The target is a bacterial aspartate carbamoyltransferase, an enzyme of pyrimidine biosynthesis, and the binder is a 113-residue nanobody.

Target sequence: MQLCCAIPSAAQPTPQPAMRASPSSTPATGRASIPRRLCWIPFTIREELGQLDGLTVTLVGDLKHGRTVHSLVQLLALHNVRLNYVSPESLRLPAALQAQLAAAGVEQRQQPDLAAVLPETDVLYVTRVQKERFTDMAEYERIQGSYVINAALLRSARERMIVMHPLPRVGEIDMEVDNDPRAAYFRQMEYGMFVRMALLALVLGKA

Starting design: QVQLVESGGGLVQPGRSLRLSCAASGYDIEDKSSAWYRQAPGKQRELVASILEILGEVYADSVKGRFTISRDNGKNTVYLQMNSLKPEDTAVYYCNVGFEEYWGQGTQVTVSS

Structure prediction before any mutation:
Amino acid sequence: MQLCCAIPSAAQPTPQPAMRASPSSTPATGRASIPRRLCWIPFTIREELGQLDGLTVTLVGDLKHGRTVHSLVQLLALHNVRLNYVSPESLRLPAALQAQLAAAGVEQRQQPDLAAVLPETDVLYVTRVQKERFTDMAEYERIQGSYVINAALLRSARERMIVMHPLPRVGEIDMEVDNDPRAAYFRQMEYGMFVRMALLALVLGKA
Amino acid sequence: QVQLVESGGGLVQPGRSLRLSCAASGYDIEDKSSAWYRQAPGKQRELVASILEILGEVYADSVKGRFTISRDNGKNTVYLQMNSLKPEDTAVYYCNVGFEEYWGQGTQVTVSS
């Protein structure tokens, strides 16, 4: 069941994930649904930019440990998007996930240099890089601060790019960015409230 | 402690079928990635089929239409139905869950007349 895709849209209908309409597995008791917090990411993108198809989404930070990131790249891949992965070497998106996405025809690029992909980026999804996730502290020291989103970095970004973050943040987005029109992370939180209300309405059988 | 136990391999003639099973313990496969890989002698391990939590079933081009991955969450087991087997399907087949996190020991599939 795809409750995410059933969320009402004020602007555009959400494409249905047709590839998941007929799972080959035996139905089982328990949850087989997309986490609700993931639904508002494509919703936010659609509200801010009008569509998902044709967009380039860059994910930056710790891409290894976040189950949310692993599910998010799959959810985004249901649309015609291009994915860029920017992370420290030791925190890359798992190679098995990348291979499985490639077999599904997903266009993806691994690039350690955020500045190299920023000019083509429509959506910048920022995740935290935590010191305790490194086994090589020399690597942490080298990359500390490399992925901080600040005004200088945003000067090379598209005017219509949006910056998203699951909040709360801890230094990965400079406070000065809060005033940039491209900072969508507070609006993202508001959209999350709307998505949750819509899901509750659907469950209760009244809209 | 996580264990993945593959079974169902063997020697079969071309054109026949086999069904591989991977029983997981200590790890709940529901809502997570499950995959089958294979490695033929002298070759690198390659993806055969996977179930992604959102994108669903994904198959290598060489097995599309012949192989079907599935799972039974109640039995915590992943399956690979292999139909119309060919000699080039000969390999050790590995169960994988959690995107490289856990691997089984492998089960041999040999397709030969």
């Amino acid at each position: 069941m795809q409750l995410c895709c059933a969320i009402p849209s004020a602007a555009q209908p959400t494409p249905q994930p047709a590839m998941r309409a007929s799972p080959s597995s035996t139905p089982a008791t328990g949850r087989a649904s997309i986490p609700r917090r993931l639904c508002w990411i494509p919703f936010t993108i659609r509200e801010e930019l009008g569509q998902l198809d044709g967009l380039t989404v860059t994910l930056v930070g710790d891409l290894k440990h976040g189950r949310t990131v692993h599910s998010l790249v799959q959810l985004l891949a249901l649309h015609n998007v291009r994915l860029n992965y920017v992370s420290p070497e030791s925190l890359r998106l798992p190679a098995a996930l990348q291979a499985q996405l490639a077999a599904a025809g997903v266009e993806q690029r691994q690039q350690p240099d955020l500045a190299a992909v920023l000019p083509e980026t429509d959506v910048l999804y920022v995740t935290r890089v935590q010191k305790e996730r490194f086994t090589d502290m020399a690597e942490y020291e080298r990359i500390q601060g490399s992925y901080v989103i600040n005004a200088a970095l945003l000067r090379s970004a598209r005017e219509r790019m949006i910056v998203m973050h699951p909040l709360p943040r801890v230094g990965e987005i400079d406070m000065e960015v809060d005033n940039d029109p491209r900072a969508a992370y507070f609006r993202q939180m508001e959209y999350g409230m709307f998505v949750r209300m819509a899901l509750l309405a659907l469950v209760l059988g009244k809209a | 402690q996580v264990q993945l136990v593959e079974s169902g391999g063997g020697l079969v003639q071309p054109g026949r079928s086999l069904r591989l099973s991977c029983a997981a313990s200590g790890y709940d496969i529901e809502d997570k990635s499950s995959a089958w890989y294979r490695q033929a002698p002298g070759k690198q391990r390659e993806l055969v089929a996977s179930i992604l939590e959102i994108l669903g079933e994904v198959y290598a081009d060489s097995v599309k239409g012949r192989f079907t991955i599935s799972r039974d969450n109640g039995k915590n087991t992943v399956y690979l139905q292999m139909n119309s087997l060919k000699p080039e399907d000969t390999a050790v087949y590995y169960c994988n869950v959690g995107f490289e996190e856990y691997w089984g020991q492998g089960t041999q599939v040999t397709v030969s007349s």

Residues are numbered sequentially along each chain, not by an antibody scheme. All structures and binding effects described here come from computation rather than measurement.

The starting design lies against two helical stretches of the target, around Q74 and Q100. In CDR2, I54 and L55 cover target Q74 and its neighbors, L52 spans Q74 and Q100, and V58 rests on A103 and A104. Binder S50 and E53 hydrogen-bond to target Q100 and S71, respectively, and framework L47 also meets Q100. From CDR3, F99 and E100 reach the stretch from target A95 to Q100. Each trial edits the best design so far, called the parent, and is compared with it.

## Trial 1: F99Y

F99Y adds a hydroxyl to a CDR3 ring that lies against target L97 and Q100. The design ranks about the same, and the edit is not kept. The tyrosine hydrogen-bonds to target Q74 and touches H70, P94 and L97, but the binder repositions and its E53 loses the bond to target S71. Gains and losses may cancel.

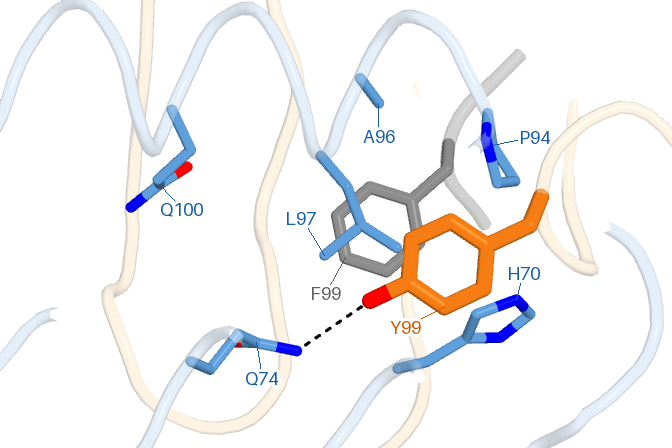
F99Y near target H70, Q74, P94, A96, L97 and Q100, with the old side chain gray, the new one orange and target residues blue. Dashes in these pictures mark polar contacts in a single prediction; some don't hold up in repeat predictions, and the text doesn't count them.

## Trial 2: L52M

In CDR2, L52M replaces the branched leucine that spans target Q74 and Q100. The modelled interface improves, and this design becomes the parent. Methionine touches the same glutamines, while binder E53 settles against Q74. A flexible, unbranched nonpolar chain probably fits this space more comfortably.

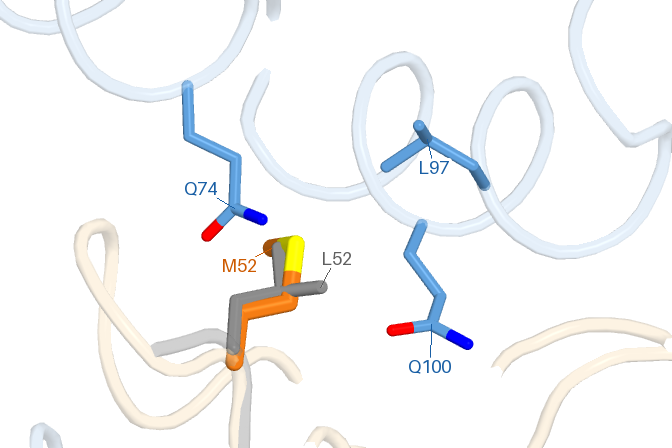
L52M with target Q74, L97 and Q100.

## Trial 3: E53D

E53D shortens a CDR2 glutamate that hydrogen-bonds to target S71, lies against Q74 and bonds to it through the backbone. Predicted binding is weaker, so the glutamate stays. Aspartate only grazes Q74. Binder I54 also loses target L78, and framework Y37 loses the hydrogen bonds it makes in the parent to target A96 and Q100. With the charge unchanged, insufficient reach is the likely cause.

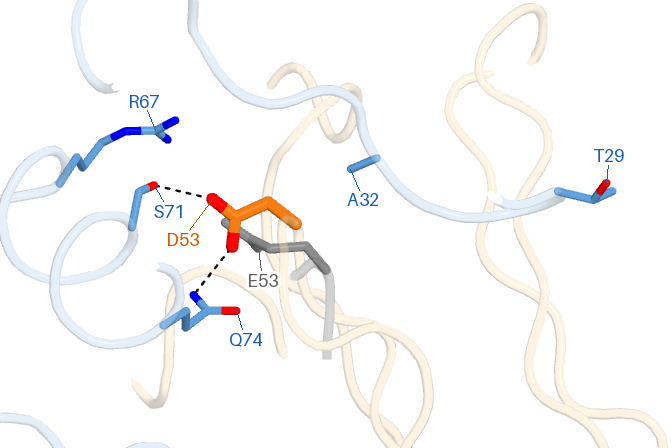
E53D with target T29, A32, R67, S71 and Q74.

## Trial 4: L55Y

L55Y puts an aromatic ring in place of the CDR2 leucine that covers target Q74, A77 and L78. The design ranks far worse and is discarded. It cannot be placed reliably on the target, so its contacts are unknown. Tyrosine may be too bulky for a patch of helix that suits a compact aliphatic group.

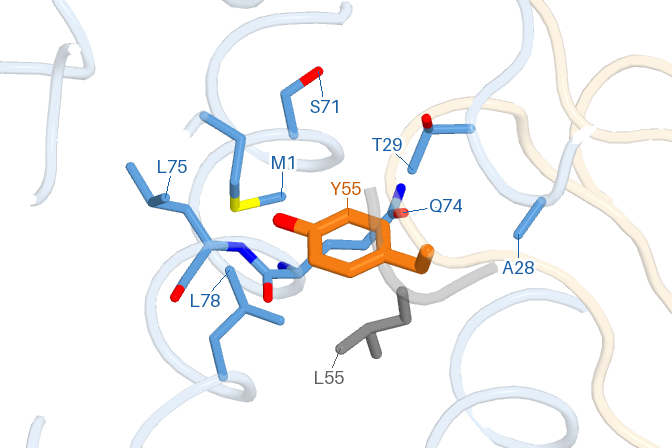
L55Y laid onto the parent's pose, with target M1, A28, T29, S71, Q74, L75 and L78.

## Trial 5: M52H

M52H introduces a polar ring where the CDR2 methionine bridges target Q74 and Q100. The edit is computed to be strongly unfavorable, and methionine is retained. No dependable binding arrangement emerges. Since leucine and methionine are both accommodated, the site probably needs a pliable nonpolar chain, which histidine cannot supply.

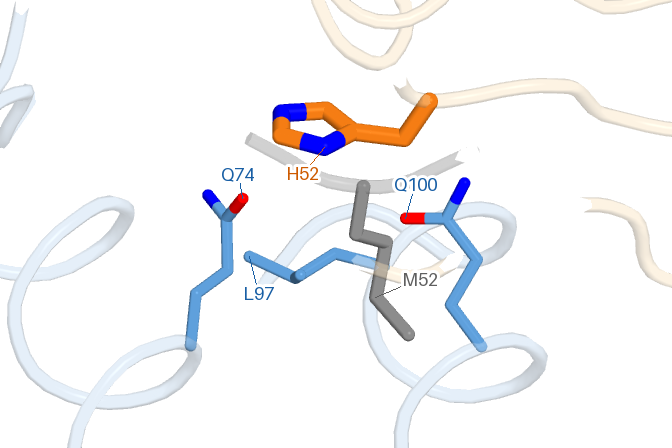
M52H with target Q74, L97 and Q100.

## Trial 6: E100D

E100D shortens a CDR3 glutamate that, in the parent, touches target P94 and A95 and hydrogen-bonds to the A95 backbone. Predicted binding is stronger, and the edit is carried forward. Aspartate stays against P94 and bonds to the backbone of A95 and A96, although binder S50 loses its bond to target Q100. The shorter side chain may sit more easily at the start of this helix, where exposed backbone amides can accept a carboxylate partner.

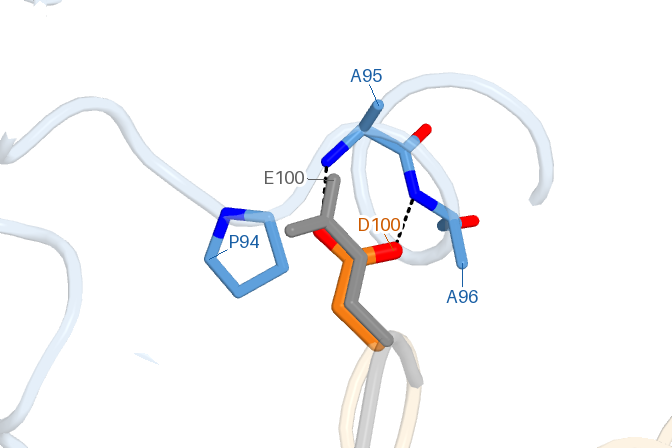
E100D with target P94, A95 and A96.

## Trial 7: S34V, G98D and F99Y

This trial combines S34V in CDR1 with G98D and F99Y in CDR3. Binder S34 and G98 have no persistent contact with the target, while F99 lies against target P94, A96, L97 and Q100. The combination ranks better and becomes the parent.

Y99 hydrogen-bonds to target Q74 while keeping A96, L97 and Q100. Binder S50 regains its bond to Q100, and M52 reaches target L101. V34 and D98 do not engage the target, but could influence loop shape. F99Y alone was neutral in an earlier parent, so no single edit can be credited.

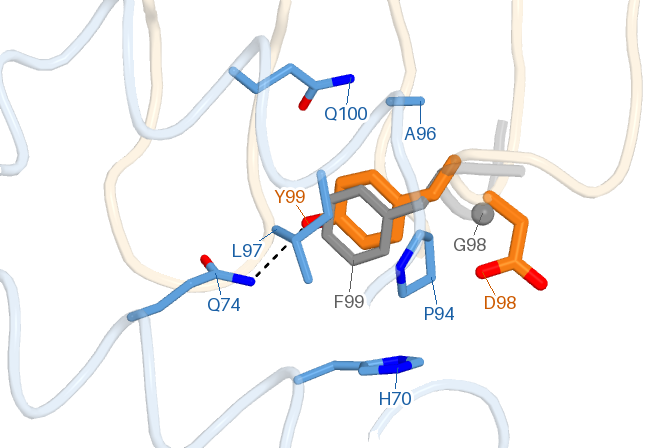
F99Y and G98D with target H70, Q74, P94, A96, L97 and Q100.

## Trial 8: E53Q

E53Q removes the charge from the CDR2 glutamate, which now hydrogen-bonds to target Q74 and pairs backbone to backbone with target A32. Predicted binding is essentially unchanged, and the parent stands. Glutamine shows only a backbone bond to Q74. Together with the aspartate result, this suggests that side-chain length matters more here than charge.

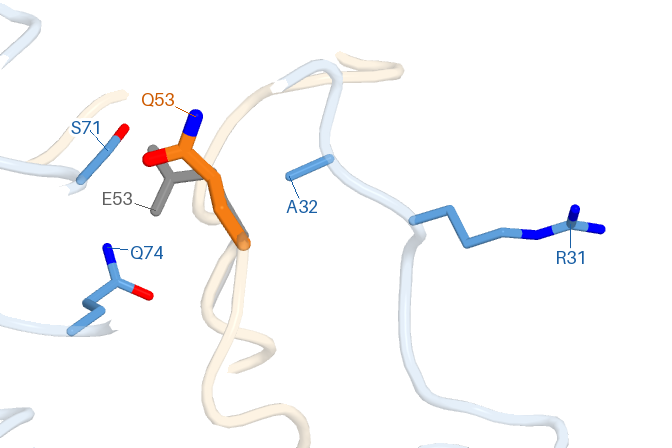
E53Q with target R31, A32, S71 and Q74.

## Trial 9: L55R

L55R places a long, charged side chain at the CDR2 leucine that covers target Q74, A77 and L78 and makes a backbone hydrogen bond to Q74. The modelled interface deteriorates, so leucine remains. Arginine bonds to the A77 backbone and touches L78 and A104, but gives up Q74. As with tyrosine, a larger, more polar residue seems a poor match for this mostly nonpolar patch.

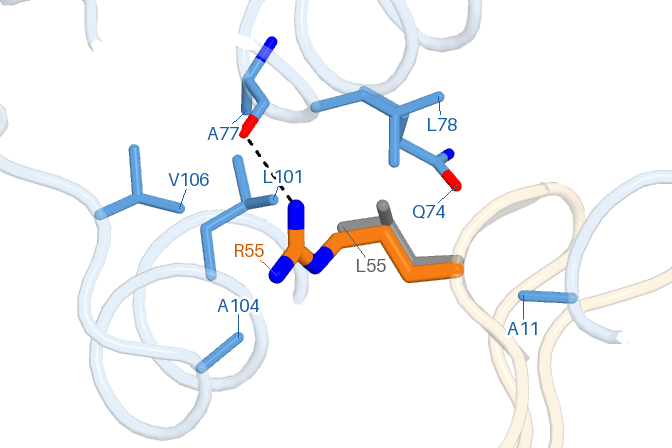
L55R with target A11, Q74, A77, L78, L101, A104 and V106.

## Trial 10: D100A

D100A removes the CDR3 carboxylate that sits against target P94 and bonds to the backbone of A95 and A96. The ranking hardly moves, and aspartate is kept. Alanine makes no lasting contact with the target, so those bonds appear dispensable in this parent. The earlier advantage over glutamate may owe more to smaller size than to hydrogen bonding.

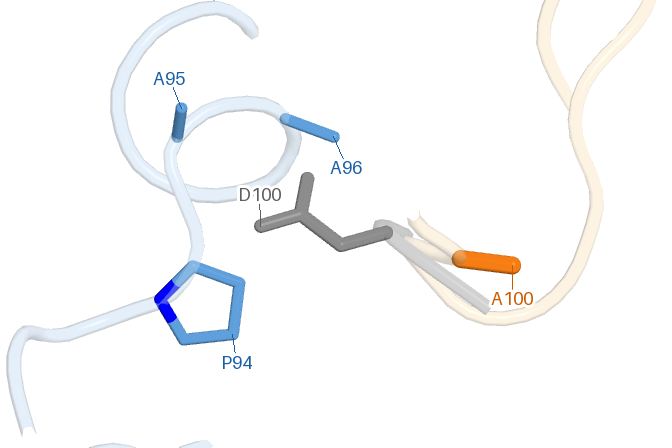
D100A with target P94, A95 and A96.

## Trial 11: E53Y

E53Y substitutes an aromatic ring for the CDR2 glutamate bonded to target Q74 and A32. The edit is computed to be unfavorable and is dropped. Tyrosine bonds to the backbone of target S33 and has a backbone bond to Q74, but the A32 pairing is gone. Glutamine lost that pairing without penalty, so the ring's bulk or rigidity is the likelier problem.

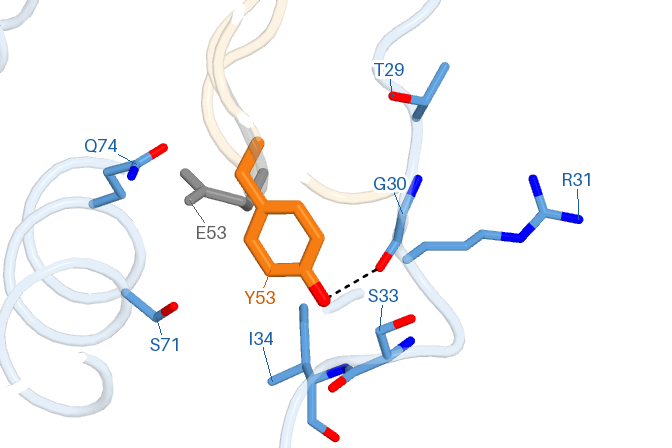
E53Y with target T29, G30, R31, S33, I34, S71 and Q74.

## Trial 12: S33F, S50T and D100F

This trial makes S33F in CDR1, S50T in CDR2 and D100F in CDR3. In the parent, both serines hydrogen-bond to target Q100, and binder D100 engages target P94, A95 and A96. Predicted binding is weaker, and none of the edits is kept.

The binder moves on the target. F33 only brushes target A96, T50 has no stable contact, and F100 lies against target K64 and H65. Binder Y27 and K32 pick up target R67, but Y37 loses A96 and Q100. Disruption of the polar network around Q100 is a plausible cause, though the effects of the edits cannot be separated.

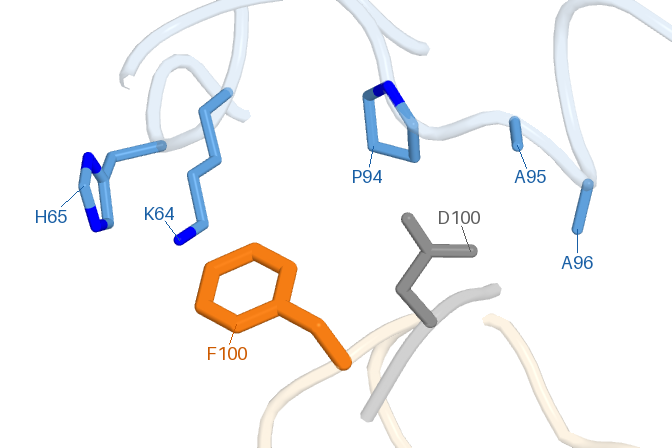
D100F with target K64, H65, P94, A95 and A96.

## Trial 13: Y59F

Y59F removes the hydroxyl from a CDR2 tyrosine in marginal contact with target A103. The edit is computed to be neutral, and the parent is unchanged. Phenylalanine makes the same faint contact, suggesting that the hydroxyl contributes little.

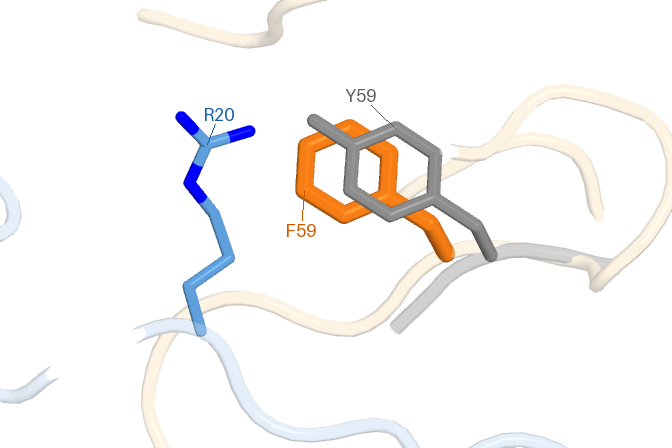
Y59F with target R20.

## Trial 14: I54S

I54S puts a small polar residue in place of the CDR2 isoleucine that nestles among target I34, S71, Q74, L75 and L78 and makes a backbone bond to Q74. Predicted binding is far weaker, so isoleucine stays. The variant has no reliably modelled position on the target. Serine probably leaves a hydrophobic hollow unfilled, removing an anchor for the loop.

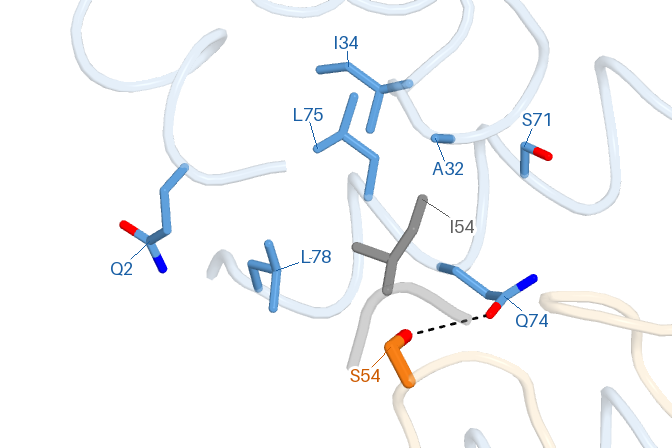
I54S with target Q2, A32, I34, S71, Q74, L75 and L78.

## Trial 15: D31Q

In CDR1, D31Q replaces an aspartate that rests against target R31 with a longer, neutral side chain. The design ranks level with the parent and is not adopted. Glutamine touches target A32 instead, and binder I54 gains a backbone bond to R31. Any attraction between the aspartate and arginine appears minor or replaceable.

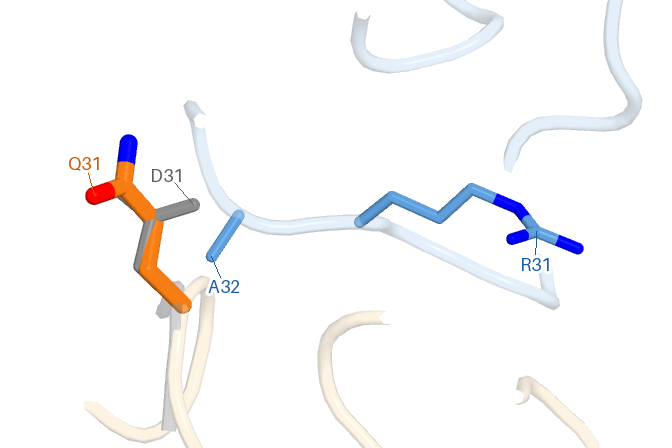
D31Q with target R31 and A32.

## Trial 16: D31A

D31A trims the same CDR1 aspartate, next to target R31, to a methyl group. The modelled interface neither improves nor deteriorates, and aspartate is retained. Alanine only skims target G30, which suggests that this contact with the target loop carries little weight.

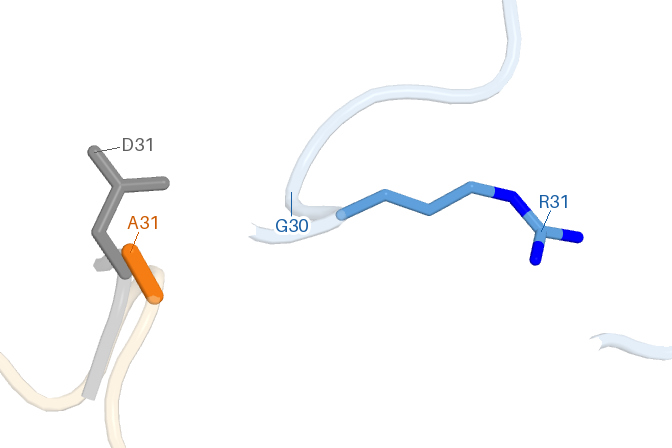
D31A with target G30 and R31.

## Trial 17: E57P

E57P introduces proline at a CDR2 glutamate that has no consistent contact with the target. The design ranks worse and is set aside. Proline does not engage the target either, but binder M52 loses target L101 and L55 loses A77. Its constrained backbone may distort the loop that presents these side chains.

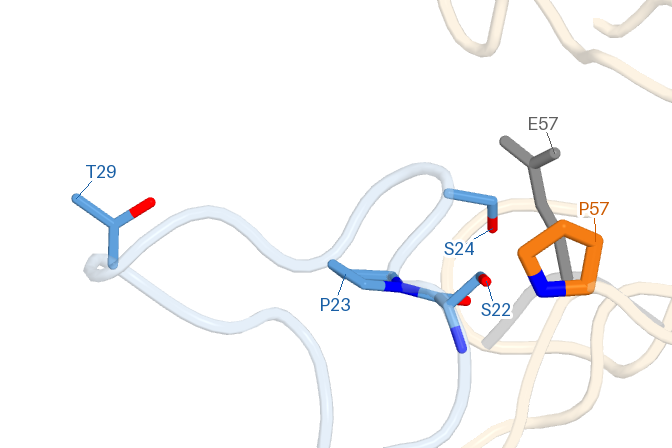
E57P with target S22, P23, S24 and T29.

## The final design

The best design is the one from trial 7, carrying S34V, L52M, G98D, F99Y and E100D. It ranks far better than the starting design, and its interface is predicted with confidence.

Final design: QVQLVESGGGLVQPGRSLRLSCAASGYDIEDKSVAWYRQAPGKQRELVASIMEILGEVYADSVKGRFTISRDNGKNTVYLQMNSLKPEDTAVYYCNVDYDEYWGQGTQVTVSS

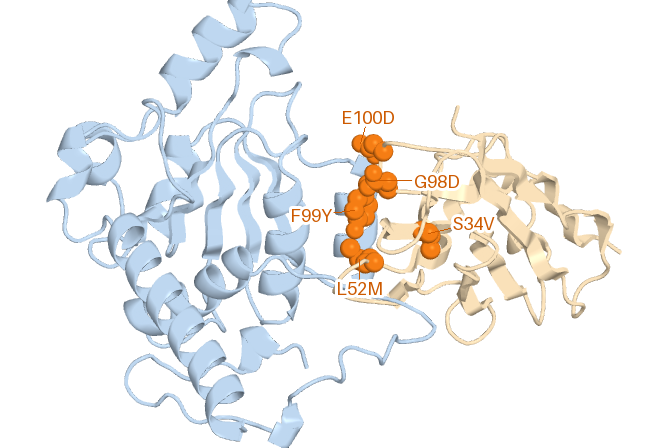
The final complex, with the target pale blue, the binder pale orange and side chains that differ from the start shown as orange spheres.

## What the target wants from a binder

The predictions favor a nonpolar CDR2 surface against the target helix bearing Q74, L75 and L78. Binder position 54 needs a hydrophobic side chain such as isoleucine, 55 does best with leucine among the residues tried, and 52 prefers methionine between target Q74 and Q100. At 53, glutamate and glutamine serve about equally well.

Polar contacts surround this core. Binder S33, Y37 and S50 hydrogen-bond to target Q100, and Y99 bonds to Q74 while covering A96 and L97. None is shown to be beneficial on its own, and Y99 is favored only in the combination with V34 and D98. Binder position 100 does well with a short side chain, aspartate or alanine, while 31 and 59 tolerate the substitutions tried.

The predictions argue most strongly against serine at 54, histidine at 52 and tyrosine at 55. They also disfavor arginine at 55, aspartate or tyrosine at 53, proline at 57, and the combination of S33F, S50T and D100F.